# A nanobody against a DUF1284 protein

The binder covered a mostly helical surface of a DUF1284 domain-containing protein from Rhodobacterales, together with the adjoining loops.

Target sequence: MTVRLRPHHVLCSLGFEGKGYDSAFIANMANIVFGQLMAPGGEKAQVHITLEADSFCAPCPHRIGLGCASQHDIARLDAAHAQALNLRAGDTLSWGECVERVRARITPDDLDDICVGCQWLPLGMCKTAVAGLLAQT

Starting nanobody (VHH), 116 residues: EVQLQASGGGLVQAGGSLRLSCAASRSFSGFVGMGWYRQAPGKQRELVASIFSNGRTVYPDSVKGRFAISRDNAENTVYLQMNSLKPEDTAVYYCNTRLRSGQAFWGQGTQVTVSS

The predicted pose of the binder on its target:
């Protein structure tokens, strides 16, 4: 199965704890993250990197056509995440490779630079997820 | 380690009801969310209900209004009440929980079959 993700949604998937814009968004994220990516065999799921609205954005209340209402802020997050994880729009890779790039390239402290302006960063969910991933080695 | 046991499946006529239970083998803390997923032969696994640690519940449109998830915090047990069942609800139903540590537990599935 193939999931379309914006670059910053790779880390957001690891840190997802049921926070989101509304019930439809949260249900969609839970289905993709908990039911597919983090389920048994999910490491083999194919991820297509996009700079347009992705699989998470389908029910997003901020969606405007192929983008989101906060496209400028989202584009900045995408660029920082893409650089940090060496991702390009149009890339296709497994979810397992996405996770390995996070493990190989990202520390919890790096998120202060990569996730500037993210409304969820102060909650610490993504930093905790990255720290947990690094501890597995 | 924590194991989840799903039960309560079976054969039911269309329009009927079933209640699924998902019990943990031992207590655990730090959960982010618990949920029910289903998978019919040849189809992707899909969410049918989730309940998060703050008590919020979410459902896809296909079951909203017919299914209700609830949780017994003292027993780390989650339930799925399924009403007005349809043949398209036929699937193996799985429960899971995800902890803040990133660890996830999945139950063995229970078969639900809805005859027309």
């Amino acid at each position: 199965m193939t999931v379309r993700l914006r670059p910053h949604h790779v880390l957001c998937s690891l840190g997802f704890e049921g926070k989101g814009y509304d019930s439809a968004f949260i249900a969609n994220m839970a289905n993709i993250v908990f039911g597919q990516l983090m389920a048994p065999g999910g490491e083999k799921a194919q991820v297509h990197i996009t700079l347009e609205a992705d699989s998470f954005c389908a029910p997003c209340p901020h969606r405007i056509g192929l983008g989101c209402a906060s496209q400028h802020d989202i584009a900045r997050l995408d660029a920082a995440h893409a650089q940090a994880l060496n991702l390009r729009a149009g890339d296709t890779l497994s979810w397992g490779e996405c996770v390995e790039r996070v493990r190989a390239r990202i520390t919890p402290d790096d998120l202060d630079d990569i996730c500037v302006g993210c409304q969820w960063l102060p909650l610490g969910m993504c930093k905790t997820a990255v720290a947990g991933l690094l501890a597995q080695t | 380690e924590v194991q989840l046991q799903a039960s309560g499946g079976g054969l039911v006529q269309a329009g009927g009801s079933l209640r699924l239970s998902c019990a943990a083998s031992r207590s655990f803390s730090g959960f982010v969310g618990m949920g029910w997923y289903r998978q019919a032969p040849g189809k992707q696994r899909e969410l049918v209900a989730s309940i998060f640690s703050n008590g919020r519940t979410v459902y896809p449109d296909s079951v909203k209004g017919r299914f209700a998830i609830s949780r017994d915090n003292a027993e780390n047990t989650v339930y799925l009440q399924m009403n007005s069942l349809k043949p398209e609800d036929t699937a193996v139903y799985y429960c899971n929980t995800r902890l803040r540590s990133g660890q996830a537990f999945w139950g063995q599935g229970t078969q639900v079959t809805v005859s027309s």

Residues are numbered sequentially along each chain, not by an antibody scheme. All structures and effects came from comparing computer predictions, and none was measured. Each variant was built on the best design so far and compared with it.

## The CDR2 and CDR3 contacts

The first variant combined phenylalanine 52 to leucine with valine 58 to serine, and lost heavily on predicted affinity. Both positions lay in CDR2. Phe52 had touched the target's Phe16, Glu17, Gly18, Ile26 and Phe34, while Val58 had rested on Ser23, Ile26 and Ala27. The variant could not be placed reliably on the target. Both substitutions removed nonpolar surface, but their effects could not be separated.

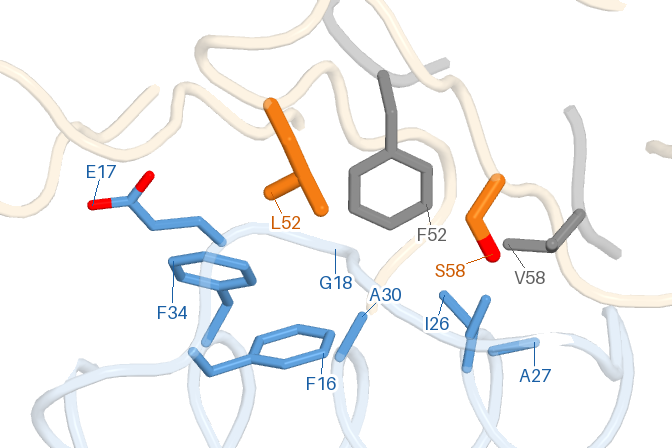
Phenylalanine 52 to leucine and valine 58 to serine (old side chains gray, new orange), with target residues including Phe16, Ile26 and Phe34 in blue. Throughout, dashed lines are the polar contacts of just the one model drawn; the text follows the consensus of the predictions, so the two can differ.

Arginine 98 to methionine, in CDR3, was likely neutral for binding. Arginine had hydrogen-bonded to the backbone of the target's Leu14 and lain against Phe34. Methionine kept Phe34 and added Met38, so nonpolar contact may have compensated for the lost bond. The starting design stayed.

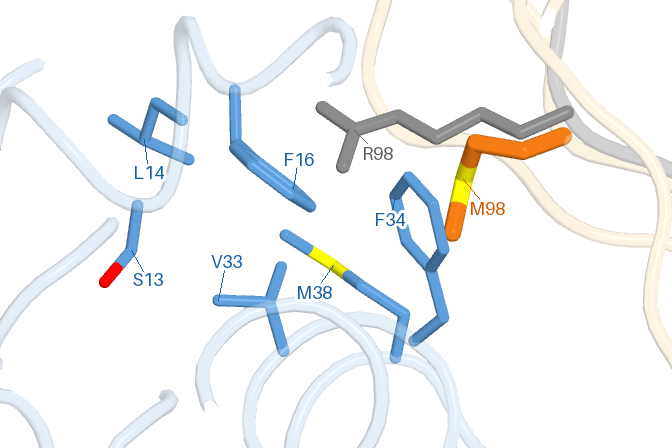
Arginine 98 to methionine, near the target's Leu14, Phe34 and Met38.

The predicted consequence of phenylalanine 52 to methionine was weakened binding. No dependable arrangement of the complex emerged. Methionine is hydrophobic but flexible, and probably could not replace a flat ring lying between the target's Phe16–Gly18 loop and its Ile26 and Phe34.

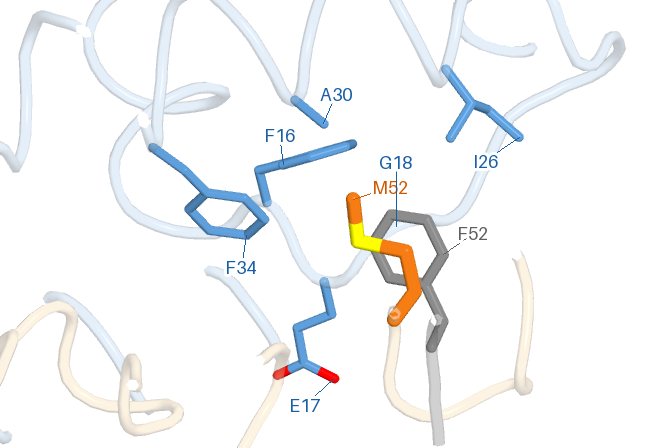
Phenylalanine 52 to methionine, beside the target's Phe16, Ile26 and Phe34.

Arginine 56 to asparagine, in CDR2, made modelled binding no different. The long arginine had leaned on the target's Ile26, whereas asparagine only grazed Gly18. That Ile26 contact apparently contributed little, and the substitution was not kept.

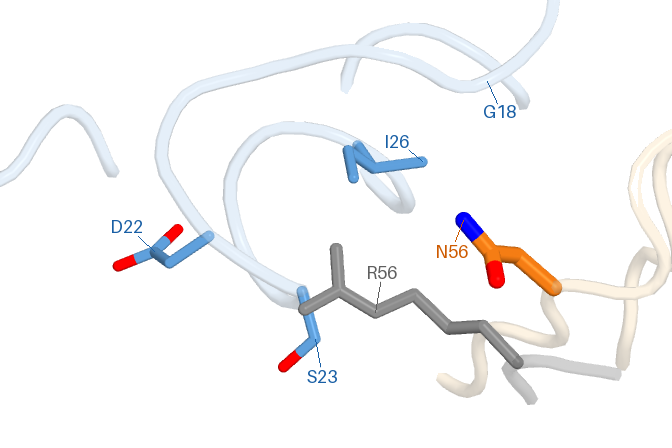
Arginine 56 to asparagine, near the target's Gly18, Ser23 and Ile26.

## The patch around the target's Phe34 and Met38

Against the best design so far, the serine 50 to asparagine variant won on predicted affinity. This CDR2 serine had made no lasting contact, but asparagine reached the target's Phe34. The larger, uncharged side chain plausibly filled space beside the ring. Asn50 was carried forward.

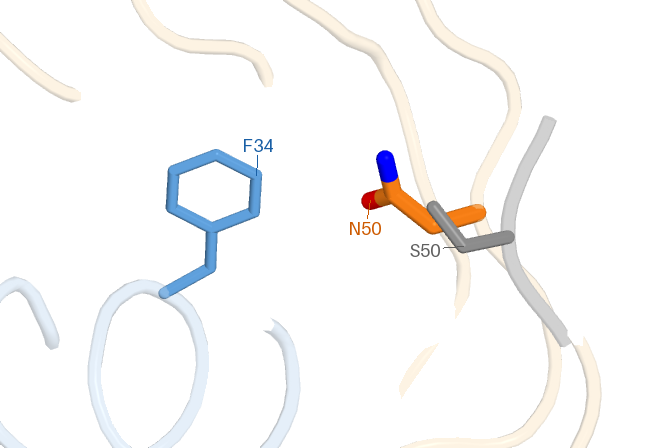
Serine 50 to asparagine, beside the target's Phe34.

Glycine 102 to valine, in CDR3, was likely beneficial for binding. Glycine, having no side chain, had only brushed the target's Met38. Valine settled against both Leu14 and Met38, and burying these nonpolar groups together probably explained the gain. Val102 joined Asn50.

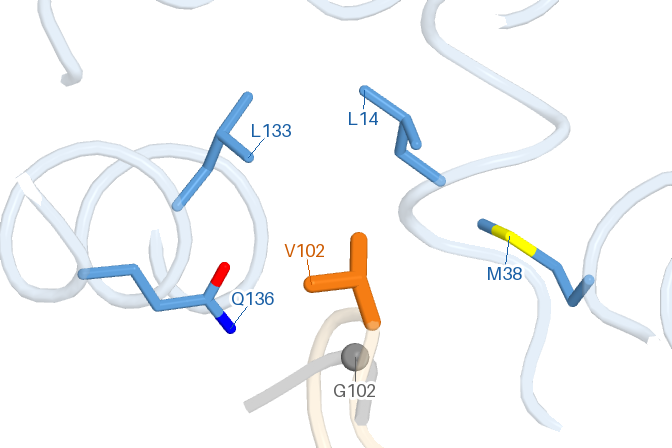
Glycine 102 to valine, among the target's Leu14, Met38 and Leu133.

## The target's Glu17 loop and Ile26

The predicted consequence of valine 32 to arginine with phenylalanine 52 to histidine was greatly weakened binding. Val32, in CDR1, had touched the target's Glu17, and Phe52 had bridged that loop and the neighbouring helix. The variant had no credible modelled position. Arginine might have crowded the site despite complementing the charge of Glu17, or histidine might have been too small and polar. The pair was dropped.

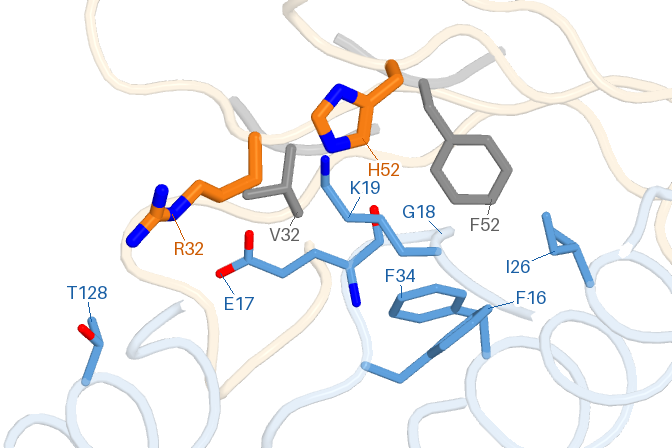
Valine 32 to arginine and phenylalanine 52 to histidine, near the target's Phe16, Glu17 and Phe34.

Arginine 56 to lysine made expected binding no different. Lysine lay against the target's Ile26 as arginine had, both having a long hydrocarbon stem. Since asparagine had also been tolerated, neither length nor charge seemed essential here. Arg56 remained.

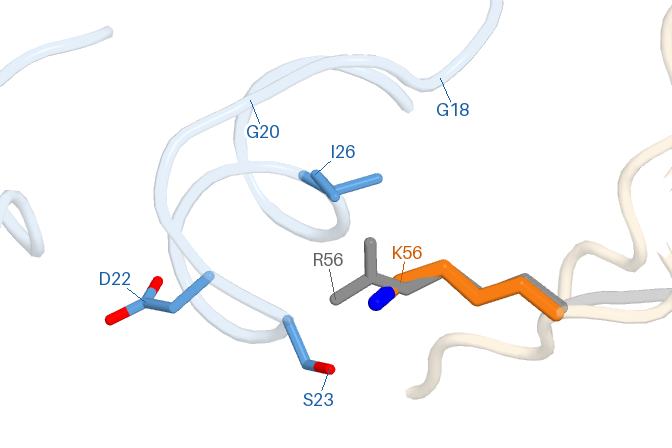
Arginine 56 to lysine, near the target's Asp22, Ser23 and Ile26.

## Along CDR3

The asparagine 96 to serine variant tied with the best design so far on predicted affinity. Asparagine had only skimmed the target's Phe34, and the shorter serine made no persistent contact, so there was probably little to lose. Elsewhere, the binder's Ser101 gained a backbone hydrogen bond with the target's Gln136. Asn96 was retained.

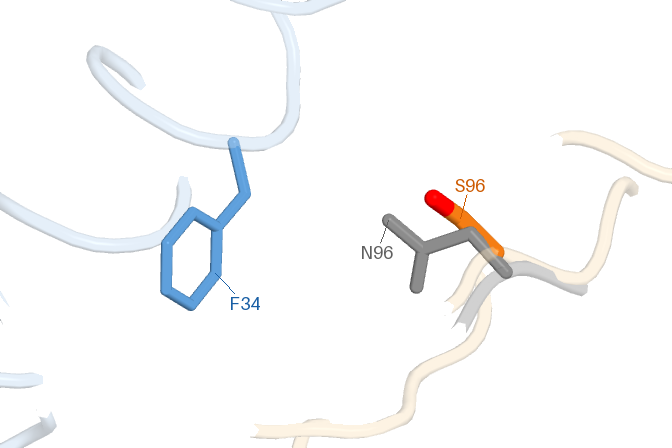
Asparagine 96 to serine, near the target's Phe34.

Arginine 98 to methionine together with serine 101 to aspartate was likely beneficial for binding. In this background Arg98 touched only the target's Phe34, and methionine added Met38. Ser101 had faint contacts with Leu14, Ala129 and Gly132, while Asp101 made a backbone hydrogen bond with Gln136.

Methionine alone had been neutral earlier, but arginine then had a hydrogen bond to lose. A Gln136 bond had also appeared before without a gain. Neither substitution could therefore take the credit, and both were carried forward.

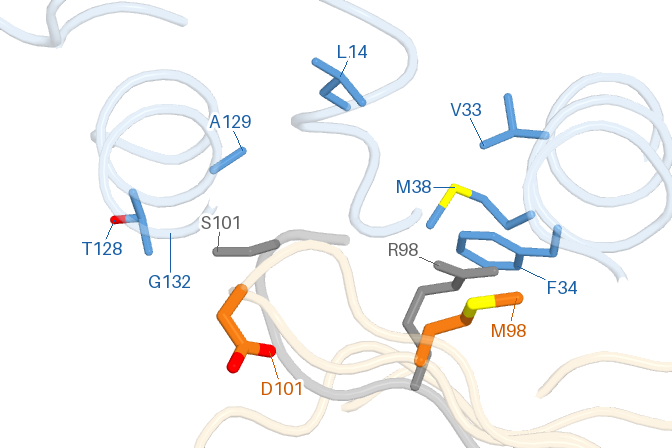
Arginine 98 to methionine and serine 101 to aspartate, near the target's Leu14, Phe34, Met38 and Ala129.

## CDR2 and the helix it faces

The predicted consequence of threonine 57 to alanine was preserved binding. Neither side chain made a stable contact with the target, which probably explained the indifference. The binder's framework Trp106 picked up a contact with the target's Phe34 without evident benefit, and Thr57 stayed.

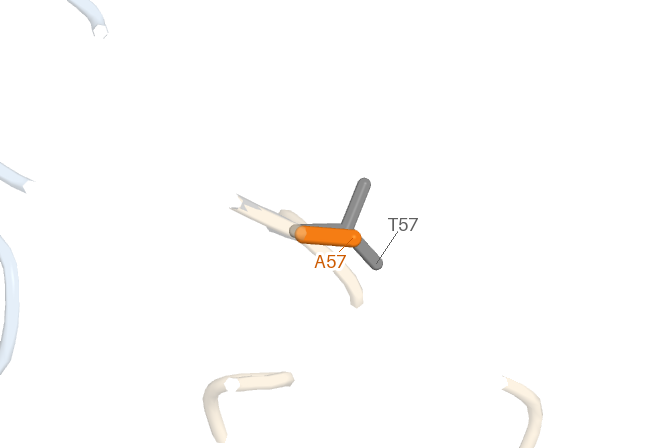
Threonine 57 to alanine, with no target residue close enough to be drawn.

Asparagine 50 to lysine made predicted binding much weaker. Asparagine had sat against the target's Phe34, whereas the lysine variant could not be positioned with confidence. Burying a charge in this nonpolar patch was probably costly, and lysine was discarded.

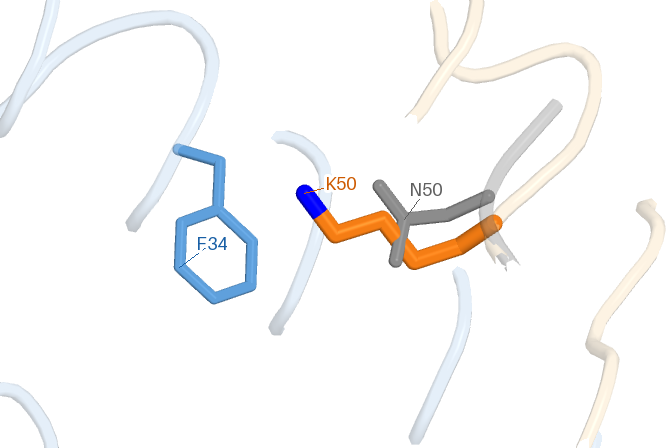
Asparagine 50 to lysine, beside the target's Phe34.

Against the best design so far, the phenylalanine 52 to leucine variant lost heavily on predicted affinity. Phe52 had still spanned the target's Phe16–Gly18 loop, Ile26 and Phe34, and with leucine no trustworthy complex emerged. Leucine was thus damaging even without the serine at position 58. Together with the methionine result, this suggested that the site needed the ring's size and shape as well as its hydrophobicity.

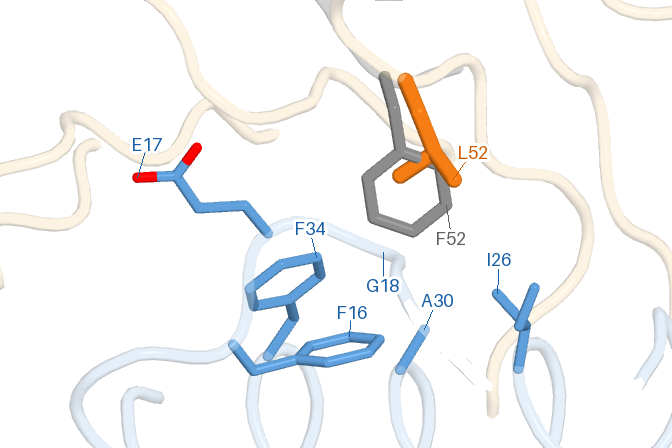
Phenylalanine 52 to leucine, beside the target's Phe16, Ile26 and Phe34.

Valine 58 to leucine was likely very detrimental to binding. Both side chains touched the target's Ile26 and Ala27, but the binder's Leu47 lost its contact with Ala27, and Arg56 lost Ile26. The longer leucine may have propped its neighbours off the helix, although these losses hardly explained so large a drop. Val58 stayed.

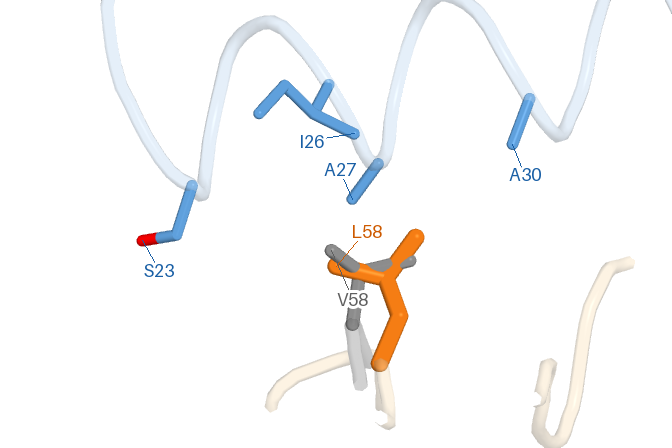
Valine 58 to leucine, facing the target's Ser23, Ile26, Ala27 and Ala30.

The predicted consequence of asparagine 50 to tryptophan with tyrosine 59 to glycine was strengthened binding. Tryptophan covered the target's Ala30 as well as Phe34, while position 59 barely reached Ala27 before or after. The binder's Val32 gained contact with Phe34, and its Tyr37 and Asn96 formed hydrogen bonds to the target backbone at Ala30 and Phe34, respectively. A broad, uncharged ring plausibly suited this patch, but neither substitution was tested alone. Both were kept.

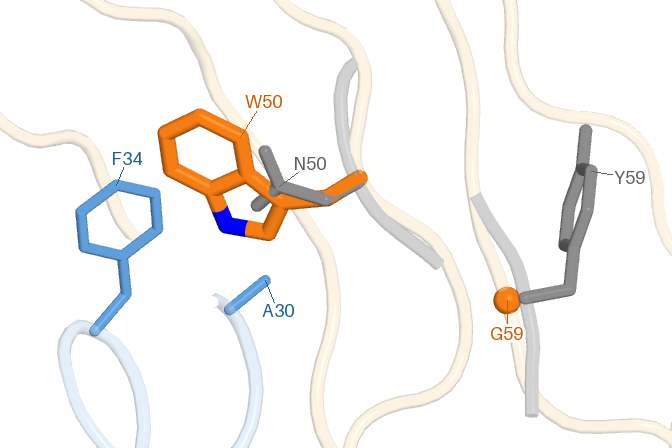
Asparagine 50 to tryptophan and tyrosine 59 to glycine, with the target's Ala30 and Phe34.

## What this target wants from a binder

The best design overall carried Trp50, Gly59, Met98, Asp101 and Val102. Its interface was modelled with confidence, and its predicted binding was far stronger than that of the starting nanobody.

Final sequence: EVQLQASGGGLVQAGGSLRLSCAASRSFSGFVGMGWYRQAPGKQRELVAWIFSNGRTVGPDSVKGRFAISRDNAENTVYLQMNSLKPEDTAVYYCNTMLRDVQAFWGQGTQVTVSS

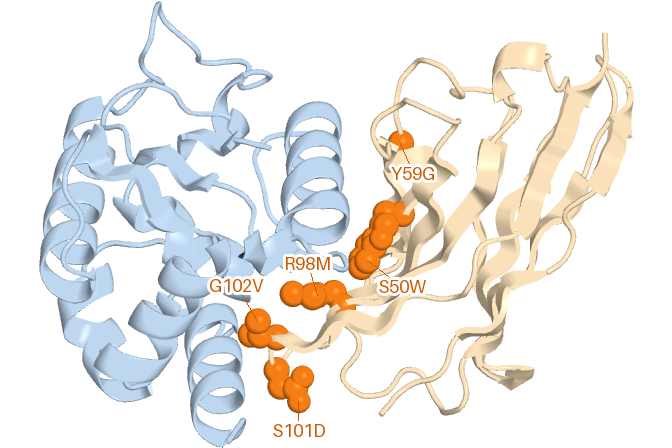
The final complex, with the target pale blue, the binder pale orange and side chains that differ from the start as orange spheres.

The predictions favored surrounding the target's Phe34 with uncharged side chains. On the binder, that meant phenylalanine at 52 and a residue larger than serine at 50, either asparagine or, alongside Gly59, tryptophan. They also favored compact valine at 58 against the helix, valine at 102 near the target's Leu14, and Met98 paired with Asp101.

The binder's framework residues Tyr37, Arg45, Leu47 and Trp106 contacted the target's Ala27–Pro40 stretch, and its Arg100 formed a salt bridge with the target's Glu17, although none was varied. Binder positions 56, 57 and 96 tolerated the substitutions tried. The predictions argued against replacing Phe52, placing lysine at 50 or enlarging Val58 to leucine.